# Editing a minibinder against a bacterial chitooligosaccharide deacetylase

Here is our target, the deacetylase: MQNYGWEIASHGYRWIDYQHFPEDLEREHIAKAIEIHTRLTGERPLGWYQGRTSPNTARLVAQEGGFAYDADSYADDLPYWDDQHGKPQLIVPYTLDANDMRFAAPQGFNSGDQFFAYLRDAFDALYLEGETVPKMMSVGLHCRIVGKPGRIMALRRFLEHVANHDKVWVARRIEIANHWRKTHPYKAPTP

And here is our starting binder, 65 residues long: EDEIEIEVDFPQSEEDLIDAKVILVLDVEDDDDGELEIEIEEEEDDDGNRRRRRVRIRRRFPRSS

Backbone model:
């Protein structure tokens, strides 16, 4: 039976605000999230994205050591190695503003056309910048939000727009992580 | 049954991986509720000379008044 790199990122044990969560309990929640995911899917999660992190989350995830990537960063538009926690952790960043949750925001998207135009313009800007250095864009999607007819057709228009461009890699985060680990392996700083 | 299927194909050569200008990720962040599926697949073309990536979107329309 062929395995095509199936991927589900872990969102943690409970989707709650961890800002003041005791560190030992947060570690237990991370372990529990791994256990539940493994029981339900047969494999441990290789990606991490919690969204409502504590000051300790990035360190605890890195110290656990089993995640191929952590997506709980909005700080860059390419993968990078975070080594500030005693073990290197590959970060594959998340793009916050290219997200269909903005249909649900009072000052967000009022129509599919606004969603399409925002995604198109973001892609076009990154594509121009990509002439010199590759750029990464992620689009956050929720089936219950983008699935409305007027919204799904905007997503189609965006995907067709992208498909008309060369040198675009449409990828899963685990594929990016595997590629980066192979081609840009972690190098400890020279003393 | 009442459903639509939207498919968009992206040519994905080795050169696109090595020399990409943009890396695009679609993060599907909630569970499929049976009415909408978004899938990302990889397939070779009929002559096996290149790969393409397909984003498939299926939406079912429950029949209601």
């Amino acid at each position: 039976m062929q395995n095509y790199g199936w991927e589900i990122a872990s969102h943690g044990y409970r989707w709650i605000d961890y800002q003041h969560f005791p560190e030992d309990l947060e570690r237990e929640h991370i372990a529990k999230a791994i256990e539940i995911h493994t029981r339900l899917t047969g494999e441990r999660p290789l990606g991490w994205y919690q969204g409502r992190t504590s000051p300790n989350t990035a360190r605890l995830v890195a110290q656990e050591g089993g995640f191929a990537y952590d997506a709980d960063s909005y700080a860059d538009d390419l993968p990078y190695w975070d080594d500030q926690h005693g073990k290197p952790q590959l970060i594959v960043p998340y793009t916050l503003d290219a997200n269909d949750m903005r249909f649900a925001a009072p000052q967000g998207f009022n129509s599919g056309d606004q969603f399409f135009a925002y995604l198109r313009d973001a892609f076009d800007a990154l594509y121009l910048e990509g002439e010199t250095v590759p750029k990464m864009m992620s689009v956050g999607l929720h089936c219950r939000i983008v699935g409305k007819p007027g919204r799904i057709m905007a997503l189609r228009r965006f995907l067709e727009h992208v498909a008309n461009h060369d040198k675009v890699w449409v990828a899963r985060r685990i594929e990016i992580a595997n590629h980066w680990r192979k081609t840009h392996p972690y190098k400890a700083p020279t003393p | 049954e009442d459903e639509i299927e939207i498919e968009v194909d992206f040519p994905q050569s080795e050169e696109d991986l090595i020399d990409a200008k943009v890396i695009l990720v679609l993060d599907v962040e909630d569970d499929d509720d049976g009415e909408l599926e978004i899938e990302i697949e990889e397939e070779e073309d009929d002559d096996g000379n290149r790969r393409r990536r397909r984003v498939r979107i299926r939406r079912r329309f429950p029949r209601s008044s």

Let's begin at the site. The binder's second strand runs between two target segments, Lys135 to Leu141 and Lys167 to Ala171, making backbone hydrogen bonds to both. Its first strand lies against the target helix that carries Leu159.

Every structure and every effect on binding you'll meet is computed, not measured. Each mutant edits the running best, which for now is the starting binder.

## 1. Positions 19, 21 and 30

We put asparagine in place of Asp19, glycine in place of Lys21 and serine in place of Asp30. The old residues form salt bridges with target Lys167, Glu131 and Arg144, respectively.

Predicted binding remains comparable, so we keep the starting binder. All three bridges vanish, while Gly21 retains the backbone hydrogen bonds. Perhaps these charge pairs add little, as is common where water competes.

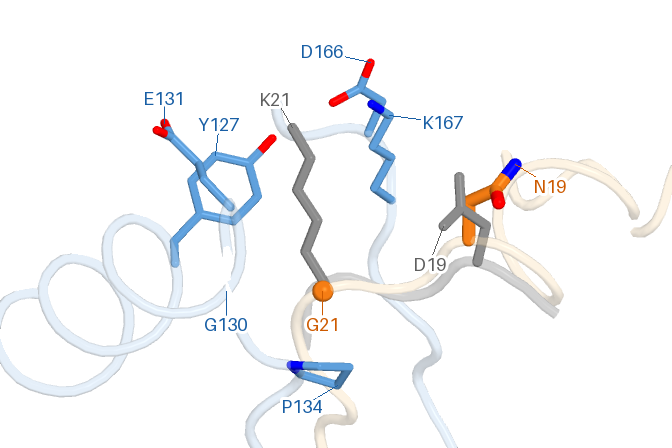
Glycine in place of Lys21 and asparagine in place of Asp19, near target Glu131 and Lys167, with old side chains gray, new ones orange and target residues blue. Only one of the repeated predictions is pictured each time, with dashes for its possible hydrogen bonds; only those that persist from model to model count as bonds in the text.

## 2. Position 42

Now consider aspartate in place of Glu42, which sits on the third strand near another negative charge, target Glu175.

Our calculations indicate that this favors complex formation, and it becomes the running best. Asp42 meets target Tyr4 and makes a backbone hydrogen bond with Gln2. Glu175 is still close, so the benefit may come from fit more than from reduced repulsion.

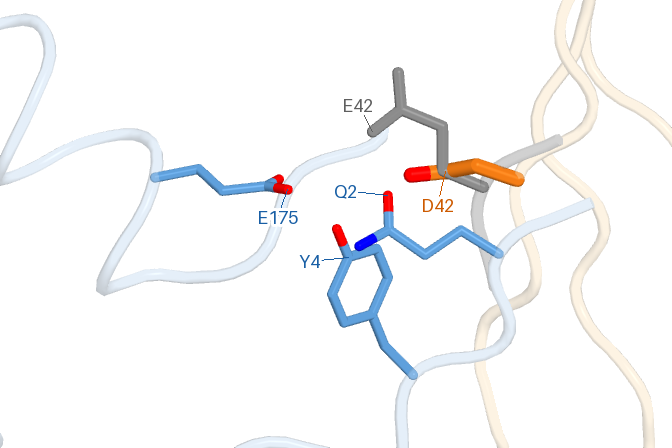
Aspartate in place of Glu42, with target Gln2, Tyr4 and Glu175.

## 3. Position 21

We try arginine in place of Lys21, a loop residue lying against target Tyr127, Gly130, Glu131 and Lys167.

In this mutant, modelled binding is preserved, and we leave the edit behind. Arginine gains a hydrogen bond to the target's Tyr127 backbone but loses the Glu131 salt bridge, plausibly an even trade.

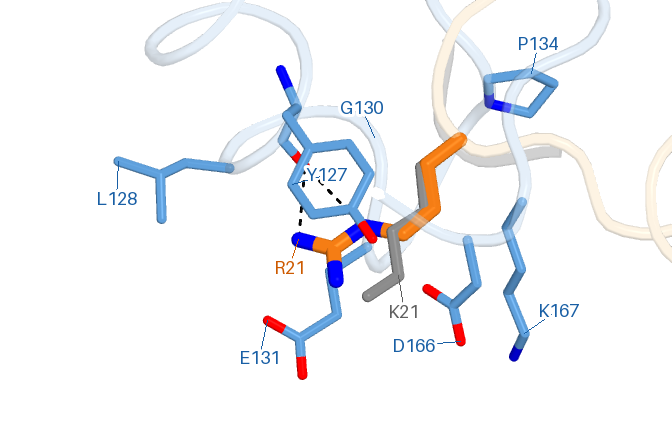
Arginine in place of Lys21, with target Tyr127, Glu131 and Lys167.

## 4. Position 41

Take threonine in place of Glu41, which touches target Met1 and Asn3 from the third strand.

The variant shows essentially unchanged predicted binding and isn't kept. Threonine finds no lasting partner, suggesting that the old contacts matter little.

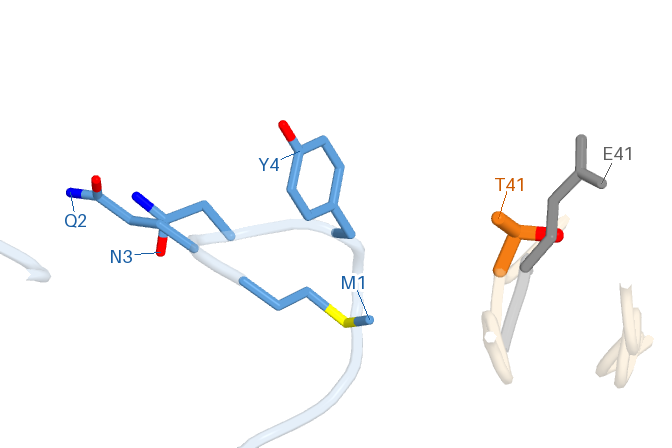
Threonine in place of Glu41, with target Met1 through Tyr4.

## 5. Position 39

On the same strand, we put methionine in place of Glu39, which only grazes target Trp6.

If this edit were made, binding would probably be untouched, so Glu39 stays. Methionine merely brushes target Tyr4 and Trp6, presumably burying too little surface to help.

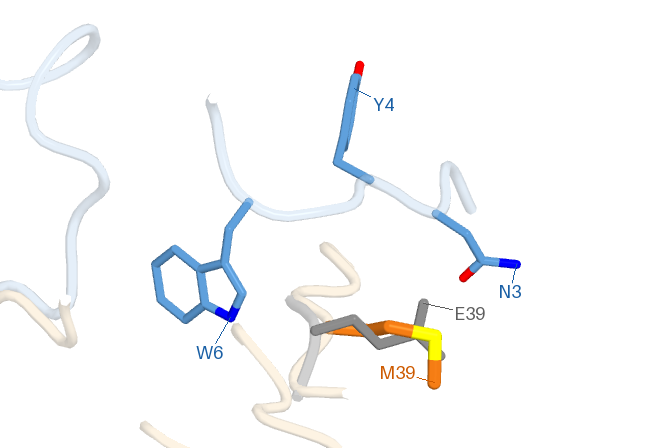
Methionine in place of Glu39, with target Tyr4 and Trp6.

## 6. Positions 6, 30 and 41

Here we have methionine in place of Ile6, asparagine in place of Asp30 and arginine in place of Glu41. On the target, the first old residue touches Arg156, the second His142 through Arg144, and the third Met1 and Asn3.

Once these edits are made, the computed interaction is preserved, and the running best stands. Met6 adds target Ile152, while Asn30 loses the Arg144 bridge and Arg41 scarcely reaches target Arg172. Small gains and losses may cancel.

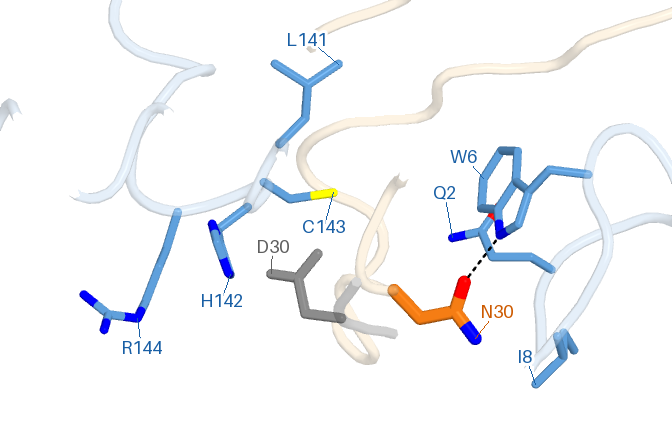
Asparagine in place of Asp30, with target Trp6, Cys143 and Arg144.

## 7. Position 25

What about tryptophan in place of Val25? This second-strand valine rests against target Ser138 and Arg173.

Predicted binding remains comparable, so valine stays. Tryptophan keeps the backbone pairing and also reaches target Tyr94, Met136 and Ile176. But binder Glu29 loses its hold on Tyr94, which may offset the gain.

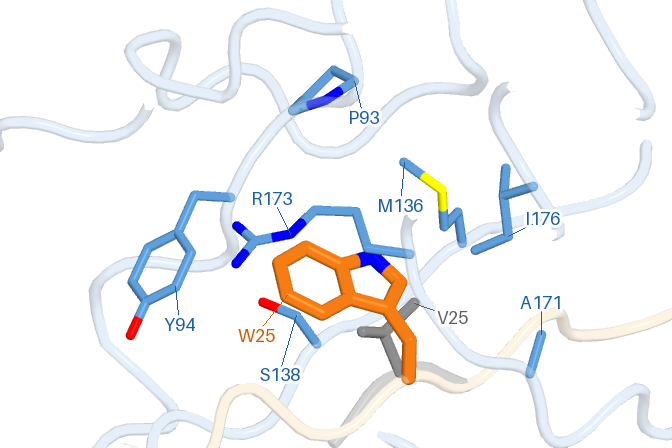
Tryptophan in place of Val25, with target Tyr94, Met136, Arg173 and Ile176.

## 8. Position 42

We put leucine in place of Asp42, which engages target Gln2 and Tyr4 and sits near Glu175.

Our calculations indicate that this disfavors complex formation, so we keep aspartate. Leucine removes the like-charge pairing but makes no persistent target contact. A short polar side chain may seat this strand better than either leucine or the longer glutamate.

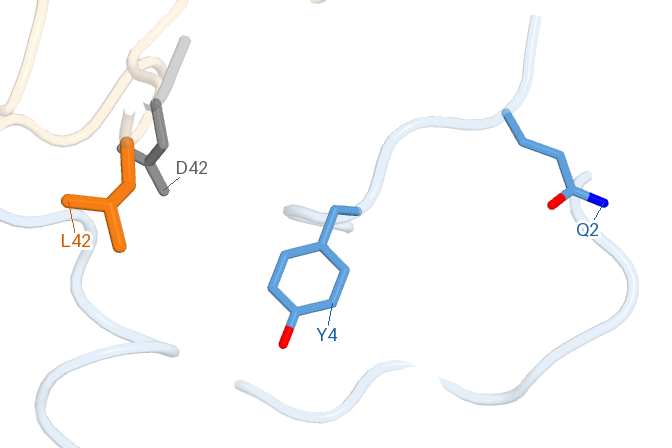
Leucine in place of Asp42, with target Gln2 and Tyr4.

## 9. Position 17

Over in the binder's helix, we try isoleucine in place of Leu17, which leans on target Trp169.

In this mutant, predicted binding is enhanced, and it becomes the running best. Isoleucine touches that same tryptophan, as binder Gln12 now does again. Branching nearer the backbone might adjust the fit, but the contacts offer no clear explanation.

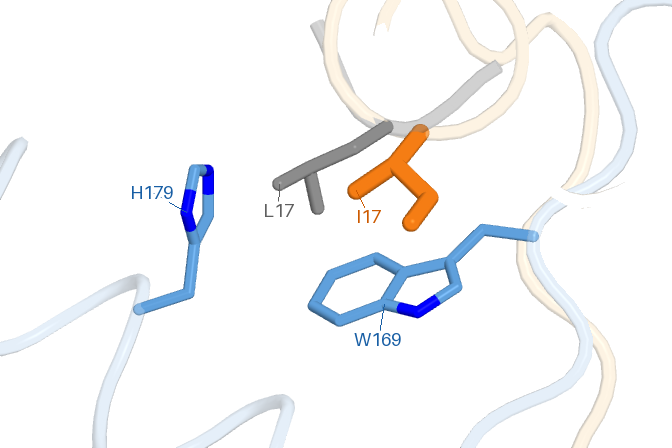
Isoleucine in place of Leu17, with target Trp169 and His179.

## 10. Positions 21, 40 and 59

We combine arginine in place of Lys21, methionine in place of Ile40 and isoleucine in place of Arg59. Lys21 bridges to target Glu131, Ile40 touches target Trp6 and Arg172, and Arg59, on the fourth strand, hydrogen-bonds to the target's Gly147 backbone.

The variant shows better predicted binding, and all three edits carry forward. Arg21 keeps the bridge and bonds to the target's Tyr127 backbone, Met40 retains Arg172, and Ile59 settles against target Val146 and Gly147, a patch that plausibly suits a nonpolar residue. Arg21 alone is neutral in mutant 3, and here we can't credit any single edit.

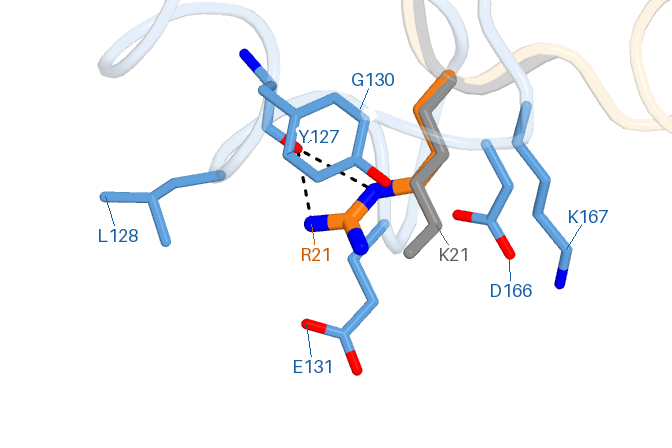
Arginine in place of Lys21, with target Tyr127, Gly130 and Glu131.

## 11. Positions 20, 53 and 61

Now take glutamate in place of Ala20, glutamate in place of Arg53 and isoleucine in place of Phe61. Ala20 skims the target around Lys167, Arg53 bonds to the target's Val170 backbone and Glu175, and Phe61 covers target Cys143 and Arg144.

If these edits were made, binding would probably be compromised, so we drop them. Glu20 rests on target Lys167 through Trp169, but Glu53 disengages and Ile61 keeps only Arg144. Reversing the charge beside Glu175 is a reasonable suspect, though no mutant isolates it.

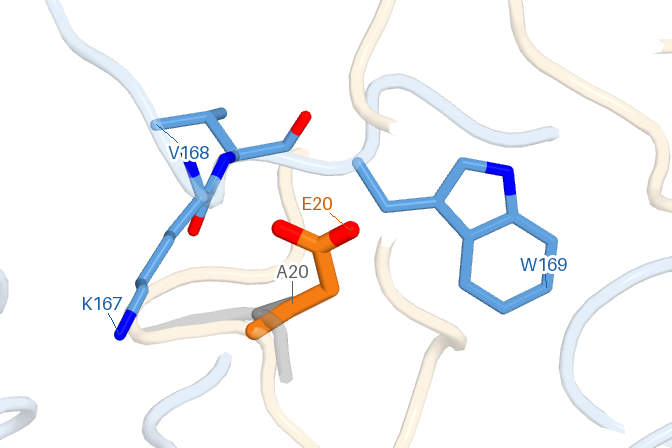
Glutamate in place of Ala20, with target Lys167, Val168 and Trp169.

## 12. Positions 11, 27 and 35

We try arginine in place of Pro11, glutamate in place of Asp27 and lysine in place of Glu35. Pro11 touches target Ala163, Asp27 bonds to target Ser138 and Arg173, and Glu35 grazes target Cys143.

With these edits made, the modelled interaction is preserved, and none is kept. Arg11 contacts target Asp166, and Lys35 stays peripheral. Glu27 loses the Ser138 bond but retains its backbone pairing and Arg173 bridge, which may be enough.

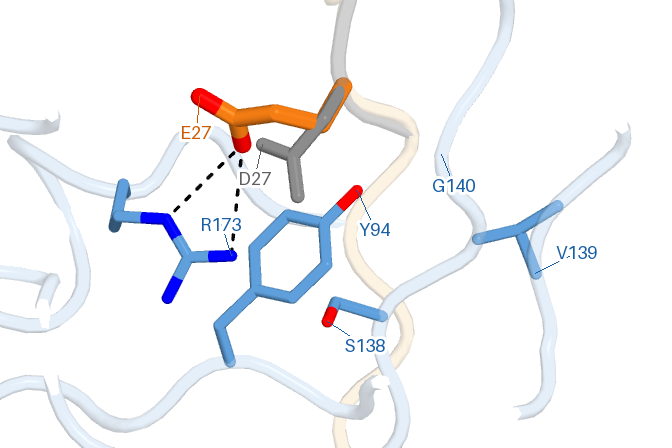
Glutamate in place of Asp27, with target Tyr94, Ser138 and Arg173.

## 13. Positions 6, 10 and 40

Consider alanine in place of Ile6, leucine in place of Phe10 and glutamine in place of Met40. Ile6 meets target Ile152, Leu155 and Arg156; Phe10 meets target Leu159, Val162, Ala163 and Val170; Met40 meets target Arg172.

Predicted binding deteriorates sharply, and the running best stands. Ala6 loses Ile152 and Leu155, Leu10 loses Leu159, and Gln40 makes only glancing contacts. The smaller first-strand residues probably leave the target's hydrophobic helix face poorly covered, though we can't apportion blame among the three edits.

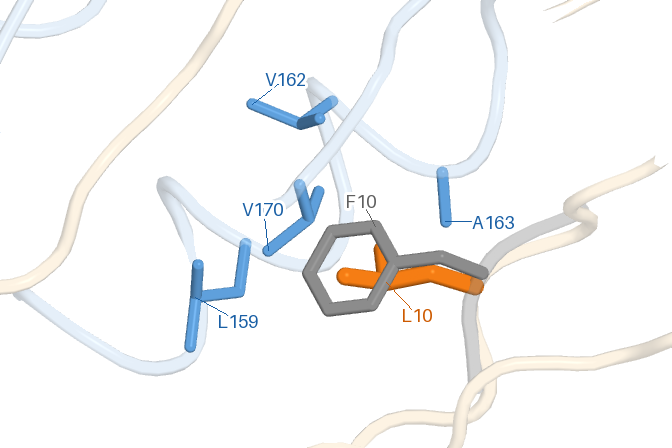
Leucine in place of Phe10, with target Leu159, Val162, Ala163 and Val170.

## 14. Position 4

We put histidine in place of Ile4, which touches target Gly147 and Ile152 from the first strand.

Our calculations indicate that this is neutral toward complex formation, so isoleucine stays. Histidine meets target Pro149 instead, apparently a comparable contact.

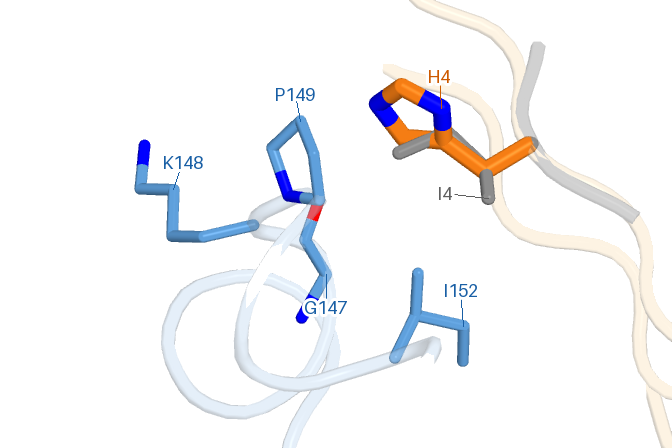
Histidine in place of Ile4, with target Gly147, Pro149 and Ile152.

## 15. Position 33

We try glutamine in place of Asp33, a loop residue salt-bridged to target Arg144.

In this mutant, predicted binding is preserved, and aspartate stays. Glutamine hydrogen-bonds to the same arginine, which may compensate for the lost charge.

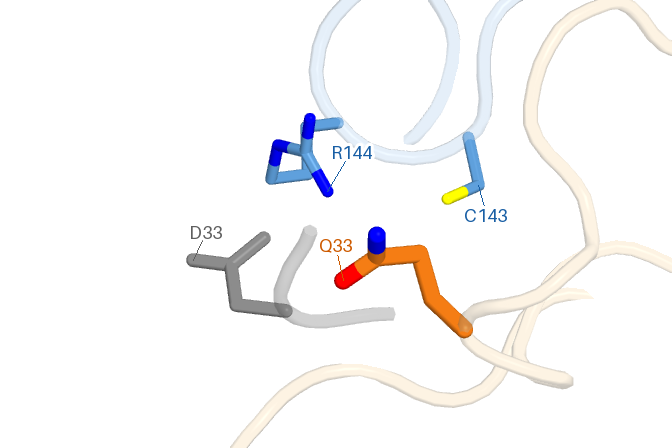
Glutamine in place of Asp33, with target Cys143 and Arg144 and the old binder laid onto the new pose.

## What this target wants

Our overall best carries Ile17, Arg21, Met40, Asp42 and Ile59. It is predicted to bind far better than the starting binder, with a confidently modelled interface.

Here is its sequence: EDEIEIEVDFPQSEEDIIDARVILVLDVEDDDDGELEIEMEDEEDDDGNRRRRRVRIRIRFPRSS

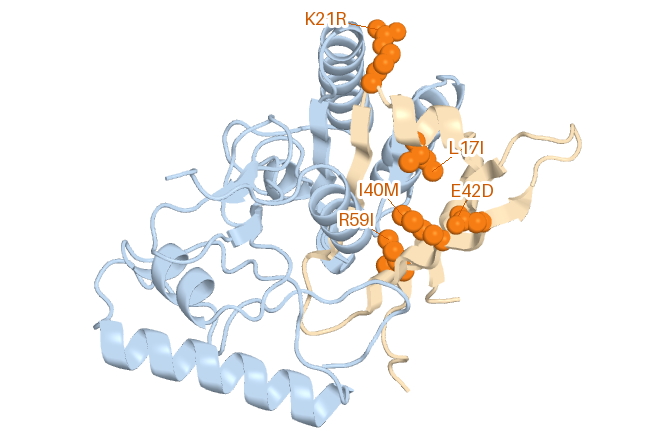
The whole final complex, target pale blue and binder pale orange, with side chains that differ from the start as orange spheres.

So what do the predictions favor? They favor a binder whose residues 21 to 29 pair with the target backbone, with nonpolar side chains from 22 to 26 and an acid at 27 facing target Arg173. Bulky hydrophobic residues at binder positions 6 and 10 cover the neighboring target helix. Isoleucine is preferred over leucine at 17, and aspartate over glutamate or leucine at 42. Binder Arg21, Met40 and Ile59 help as a set.

The predictions are largely indifferent to the edits tried at binder positions 4, 33, 39 and 41, and to extra bulk at 25. They argue against leucine at 42. And, on the evidence of combined edits only, they suggest that you avoid shrinking positions 6 and 10 while making 40 polar, or putting an acid at 53, where arginine pairs with target Glu175.